Engineer: The target is a HEAT repeat domain-containing protein from Actinomycetota, or possibly one domain of it: MSPGSRVAAACERRGADVVVRACLDLLAGRESEPDVVEALGGDHARQLLAQGVPEVHAYWLRVWGARGLLYAWHAARDADVDAGLAAATADPHWRVREMVCKVVAKRVRGDVLEAVLPLRDDPVERVRRAAGRAVVRVTAAGS

The starting design is a 75-residue minibinder: MSKKLKKLFKALRKLKKLKEEGKDPSEDEVYNAFEELEPDFEGKGIDYDDVSNTFQDMLPFELNGLEKFIKKALS

Where does it sit?

Analyst: On a mostly helical surface rich in arginine and lysine. Binder helix 2 sets Y31 against target R126 and pairs E35 with target R126 and R129. Helix 3 runs past target K106, Y71, R67, W60 and H44. All the structures and outcomes here are computed predictions, untested by experiment.

Engineer: What does D49S/F61H do?

Analyst: It ranks far below the starting design. At opposite ends of helix 3, D49 forms a salt bridge with target K106 and F61 rests against target H44. The variant has no reliable placement. Losing the charge pair may matter, but the two swaps cannot be separated.

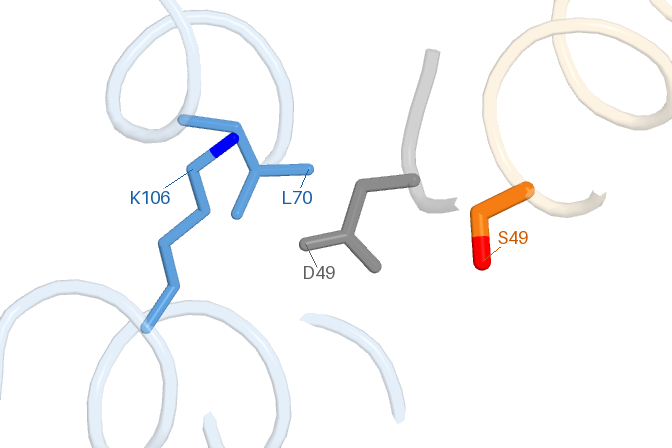
D49S beside target L70 and K106, with the old side chain gray, the new one orange and target residues blue. Dashes in these pictures mark polar contacts in a single prediction; the text goes by what most predictions agree on, which may be fewer bonds.

Engineer: And N53S, in the middle of helix 3?

Analyst: Predicted affinity is higher, making this the best design so far. Like asparagine, serine lies against target P3 and R67 and hydrogen bonds to target Y71. It gives up the bond to R67, while binder N32 gains one to target R129. The smaller side chain may let the helices settle more comfortably.

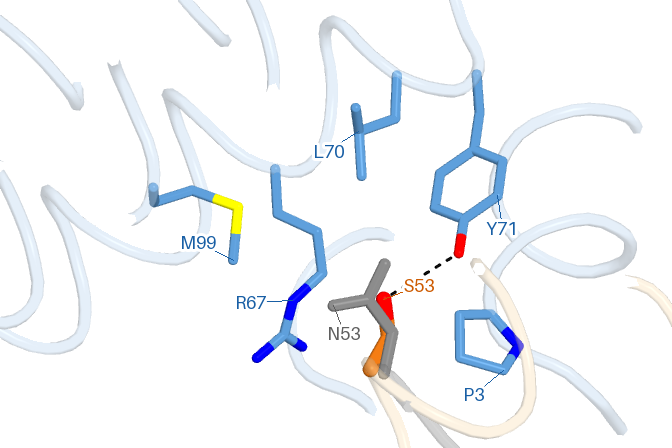
N53S among target P3, R67, L70, Y71 and M99.

Engineer: With S53 in place, what about Y31N/D50E?

Analyst: That is a large predicted loss, with no dependable binding arrangement. Y31 normally hydrogen bonds to target R95 and leans on R126, while D50 bonds to target S2, Y71 and the G4 backbone. Shortening one side chain and lengthening the other could disturb both patches.

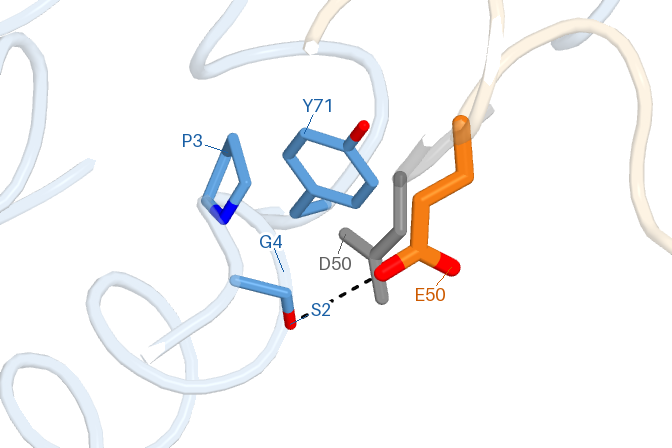
D50E near target S2, P3, G4 and Y71.

Engineer: How does E27W/E35Q fare on helix 2?

Analyst: It ranks lower, and the binder shifts. Position 27 trades a salt bridge with target R95 for packing against target H44, H57, W60 and W64. Position 35 loses its bridges to target R126 and R129, instead bonding to R95 and resting on R126. Binder D24 and D28 gain contacts, but Y31 and N32 lose theirs. The added aromatic packing apparently does not make up for what is lost.

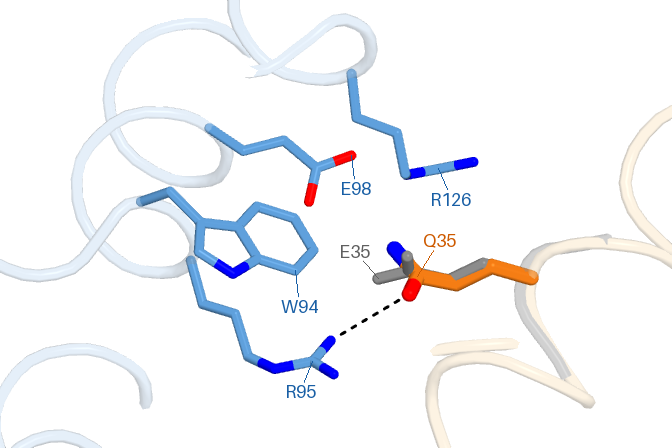
E35Q near target W94, R95, E98 and R126, with the old binder laid onto the new pose.

Engineer: What happens with E27D/Q56K?

Analyst: The modelled interface deteriorates sharply, leaving the binder's position uncertain. Beforehand, E27 pairs with target R95, and Q56 touches target W60 and hydrogen bonds to R67. Lysine would put a positive charge beside that arginine, and aspartate shortens the reach at 27; either could contribute.

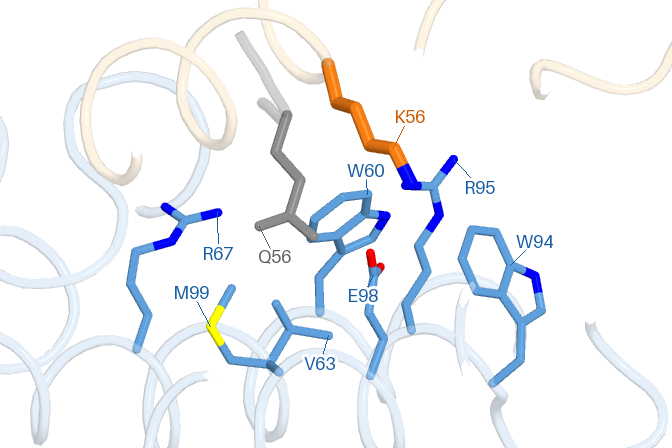
Q56K near target W60, R67 and R95, with the variant laid onto the earlier design's pose.

Engineer: And N32L/M58S?

Analyst: Predicted affinity is lower, and no clear docking emerges. Leucine cannot make the hydrogen bond from N32 to target R129. M58 only grazes target H44, so any cost of serine there might come from within the binder's own fold.

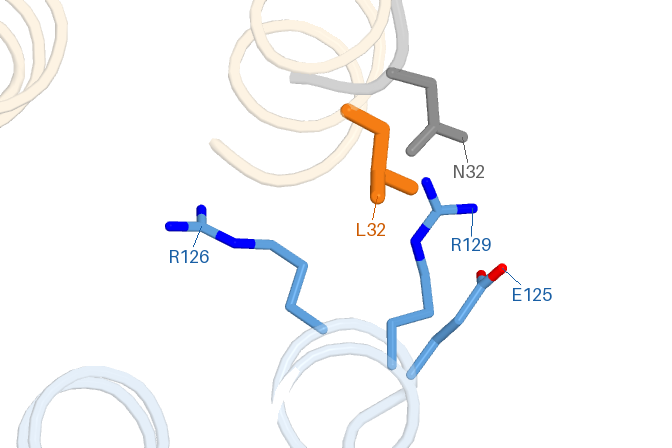
N32L beside target E125, R126 and R129.

Engineer: What does D57E do on helix 3?

Analyst: It ranks lower. D57 lies against target H44, hydrogen bonds to W64 and forms a salt bridge with R67. Glutamate keeps R67 but turns to target P3 and R6, leaving H44 and W64. Elsewhere, new salt bridges appear while binder Y31, D49 and D50 lose hydrogen bonds. With the charge unchanged, length seems to be what matters.

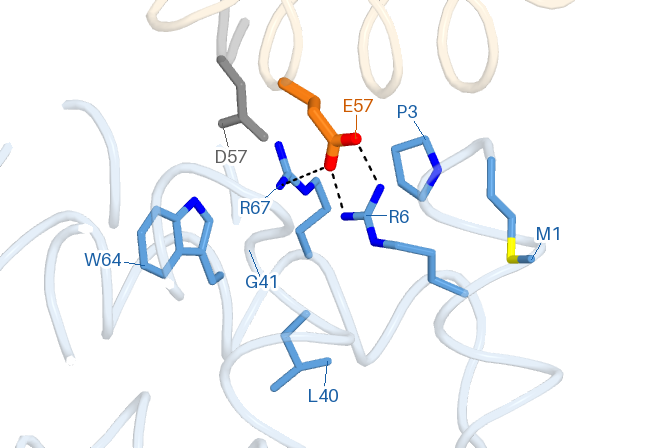
D57E among target P3, R6, W64 and R67.

Engineer: How about E62L, in the loop after helix 3?

Analyst: It gives a predicted loss. E62 touches and hydrogen bonds to target H44, whereas the leucine variant cannot be placed with confidence. This loop position may prefer a polar side chain.

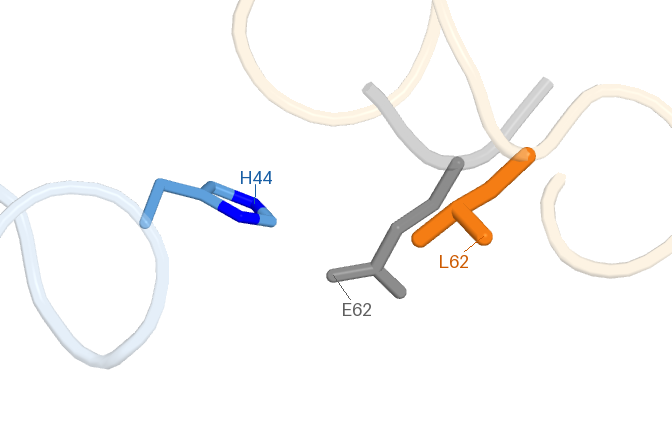
E62L beside target H44, with the variant laid onto the earlier design's pose.

Engineer: What comes of D28N/F69Y?

Analyst: The modelled interface improves, and both swaps carry forward. On helix 2, D28 sits near the negative target E125; asparagine replaces that likely repulsion with a hydrogen bond. Binder D49 and D50 also gain packing, though N32 loses its bond to target R129. Position 69, on helix 4, has no lasting target contact either way. Charge relief is plausible, but is not tested alone.

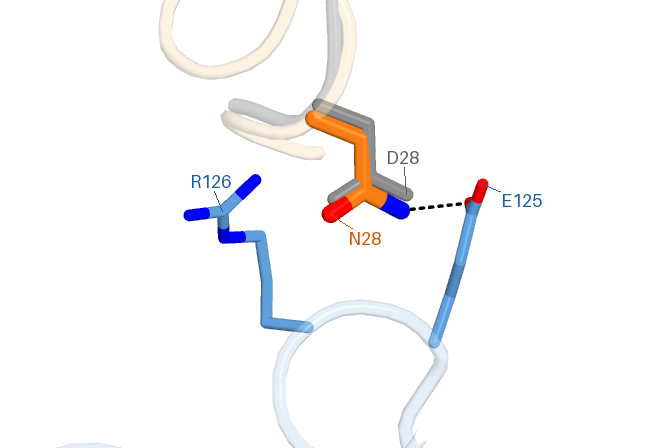
D28N beside target E125 and R126.

Engineer: And D49F/M58I?

Analyst: It ranks far lower, with no trustworthy pose. D49 pairs with target K106 and meets target Y71 through packing and a backbone hydrogen bond, while M58 makes no consistent contact. Phenylalanine adds bulk and removes an acid beside basic residues, a likely cost, though isoleucine could also strain helix 3.

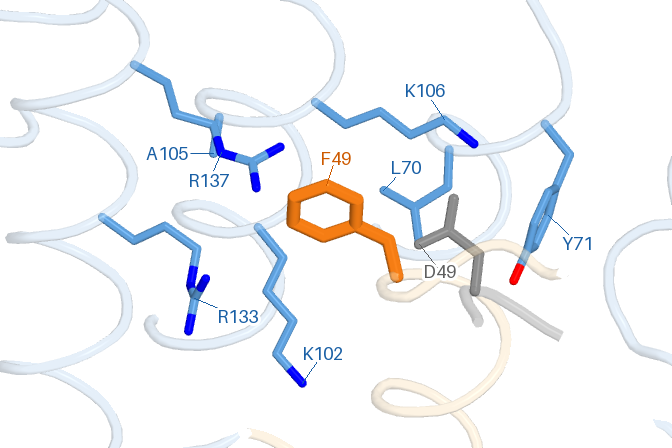
D49F among target Y71, K102, K106, R133 and R137.

Engineer: What about E20D/D57T/E62D?

Analyst: Predicted affinity is much lower, and the binder finds no definite seat. E20, on helix 1, has no stable target contact, and E62 bonds to target H44. D57 engages target W64 and R67, and threonine cannot supply its salt bridge. That makes D57T a suspect, without isolating it.

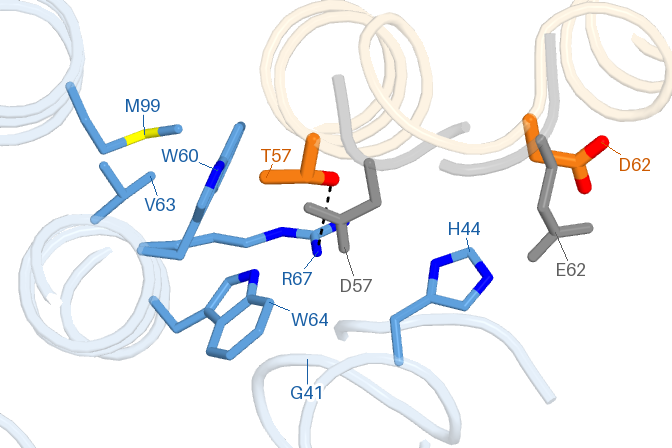
D57T and E62D near target H44, W60, W64 and R67.

Engineer: How does D50S do alone?

Analyst: It brings a large predicted loss. D50 nestles against target S2 and P3 and hydrogen bonds to S2, Y71 and the G4 backbone. With serine, the placement becomes unreliable. A carboxylate suits the exposed backbone amides at the start of a target helix, and serine probably lacks the charge and reach to hold this network.

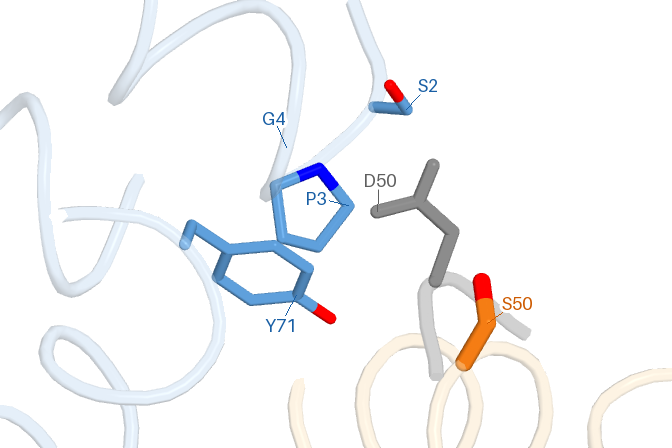
D50S beside target S2, P3, G4 and Y71.

Engineer: And F61L/E62Y?

Analyst: This variant ranks lower. F61 rests on target H44 and W60, whereas leucine meets H44 and Q47. Tyrosine loses the hold E62 has on H44. Binder N32 and D57 gain hydrogen bonds, but D50 loses its bond to target S2 and P60 leaves target W60. The losses seem to outweigh the gains, with neither swap singled out.

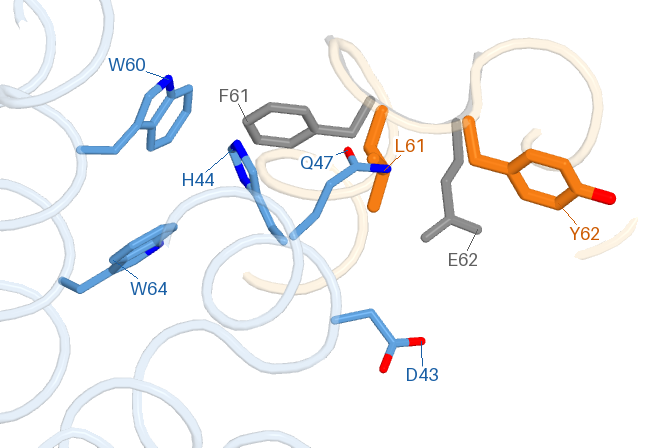
F61L and E62Y near target H44, Q47, W60 and W64.

Engineer: What does P60A/E62D do?

Analyst: It ranks higher and becomes the best design so far. Alanine keeps proline's contact with target W60, D62 only brushes target H44 where E62 bonds to it, and binder F61 now reaches target W64. Binder E35 also moves clear of target E98, while N32 loses a bond to target R126. Replacing proline may relax the end of helix 3, though the credit belongs to the pair.

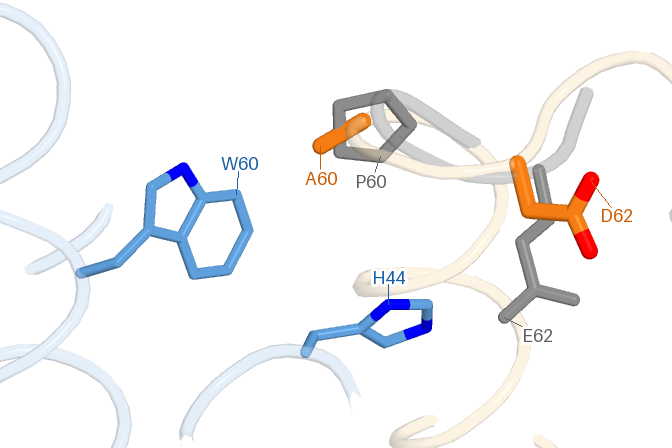
P60A and E62D beside target H44 and W60.

Engineer: From there, what about A60R/F61M?

Analyst: The modelled interface deteriorates. Arginine keeps target W60 and adds H44, while methionine keeps H44 but exchanges target W60 and W64 for D43 and Q47. On helix 2, N28 and Y31 lose their hydrogen bonds to target E125 and R95, suggesting that changes at this edge unsettle the neighbouring helix.

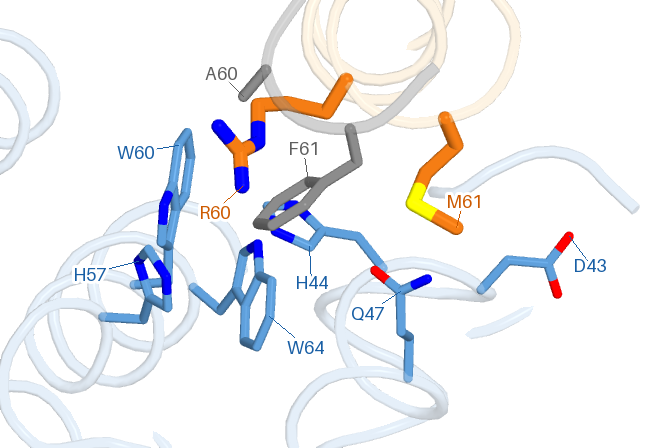
A60R and F61M among target D43, H44, Q47, W60 and W64.

Engineer: And E27M/F61G?

Analyst: It ranks much lower, without a convincing docked position. Methionine cannot form the salt bridge from E27 to target R95, and glycine removes the ring lying against target H44, W60 and W64. Glycine may also loosen helix 3.

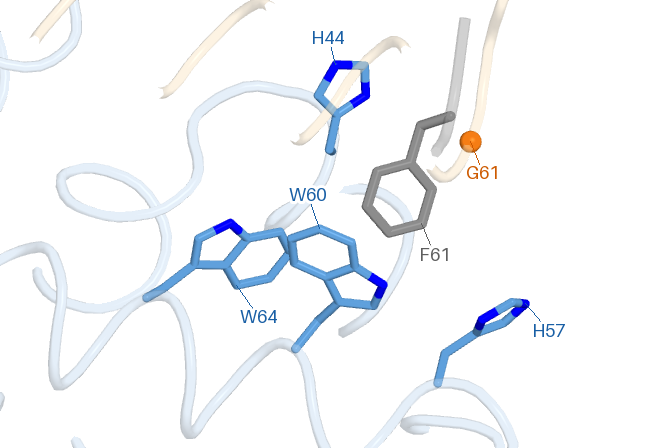
F61G near target H44, H57, W60 and W64, with the variant laid onto the earlier design's pose.

Engineer: How does E27I/N32D/A60L compare?

Analyst: Predicted affinity is lower. I27 touches target W94 in place of the salt bridge to R95. D32 pairs with target R129, which N32 only skims, and L60 adds target R95 to its W60 contact. These additions may not repay the lost glutamate, though any of the swaps could carry a cost.

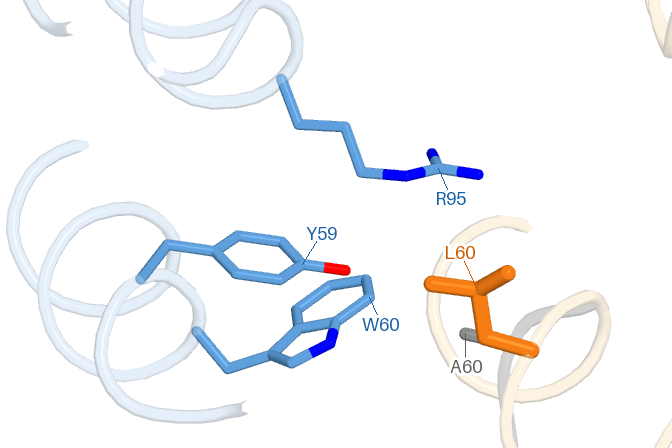
A60L beside target Y59, W60 and R95.

Engineer: What about E27D by itself?

Analyst: It is a predicted loss. Aspartate keeps the salt bridge to target R95 and adds one to R126. However, binder E35 loses R126, and N28 and Y31 lose their bonds to target E125 and R95. The shorter acid appears to rearrange the network at its neighbours' expense.

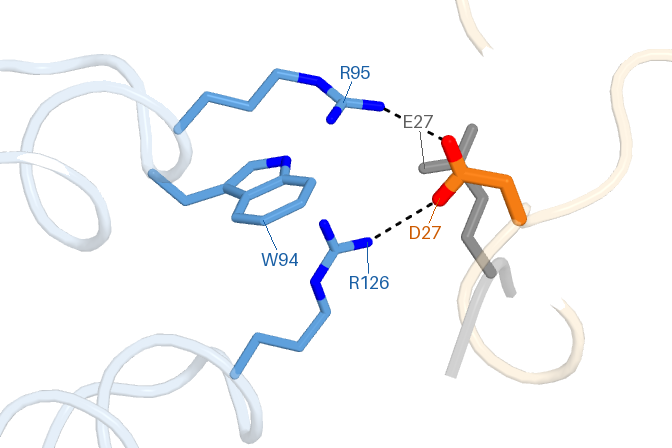
E27D beside target W94, R95 and R126.

Engineer: And G43A/V51A/F61S?

Analyst: That gives a predicted gain, and all three swaps are kept. Positions 43 and 51, on helices 2 and 3, have no persistent target contact before or after. S61 retains target H44 but gives up W60 and W64. Binder D57 gains a hydrogen bond to H44, while N28, D50 and Q56 each lose a contact. The contacts do not explain the gain; alanine may help by favoring the helices.

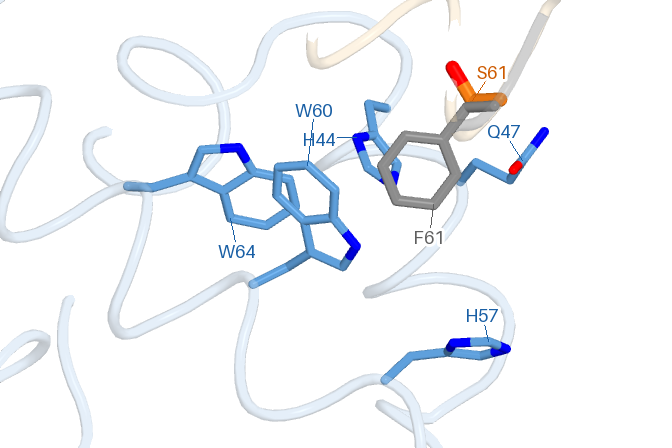
F61S near target H44, Q47, W60 and W64.

Engineer: Which design is best overall?

Analyst: The one carrying D28N/G43A/V51A/N53S/P60A/F61S/E62D/F69Y, which ranks far above the start and has a confidently modelled interface. Its sequence is: MSKKLKKLFKALRKLKKLKEEGKDPSENEVYNAFEELEPDFEAKGIDYDDASSTFQDMLASDLNGLEKYIKKALS

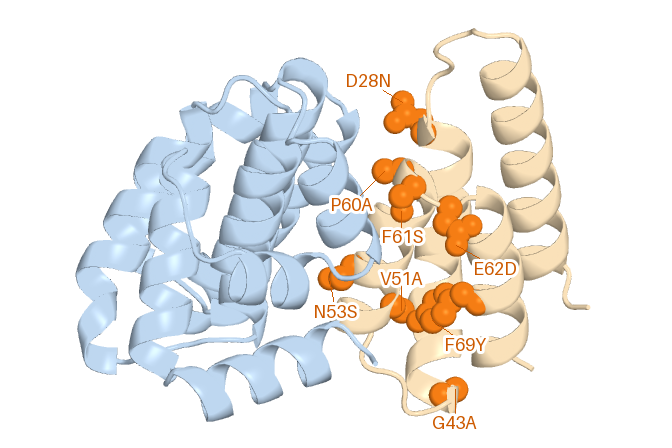
The whole final complex, with the target pale blue, the binder pale orange and side chains that differ from the start as orange spheres.

Engineer: So what does this target want from a binder?

Analyst: The predictions favor acids of the right length facing its basic residues. On binder helix 2, E27 pairs with target R95 and E35 with target R126 and R129, supported by hydrogen bonds from Y31 and N32. On helix 3, D49 pairs with target K106, D50 bonds to target G4 and Y71, and D57 links target H44, W64 and R67. Single swaps support glutamate at 27, aspartate at 50 and 57, and a small serine at 53. Evidence for 31, 32, 35 and 49 comes only from combined swaps.

More tentatively, they favor a neutral residue at binder 28, near target E125, alanine at 60 against target W60, and an acid at 62. Position 61 need not be aromatic, since serine serves in the best design. They disfavor removing the anchoring acids, trading them for hydrophobic packing, and treating aspartate and glutamate as interchangeable at 27 or 57: a variant can gain a salt bridge and still rank lower.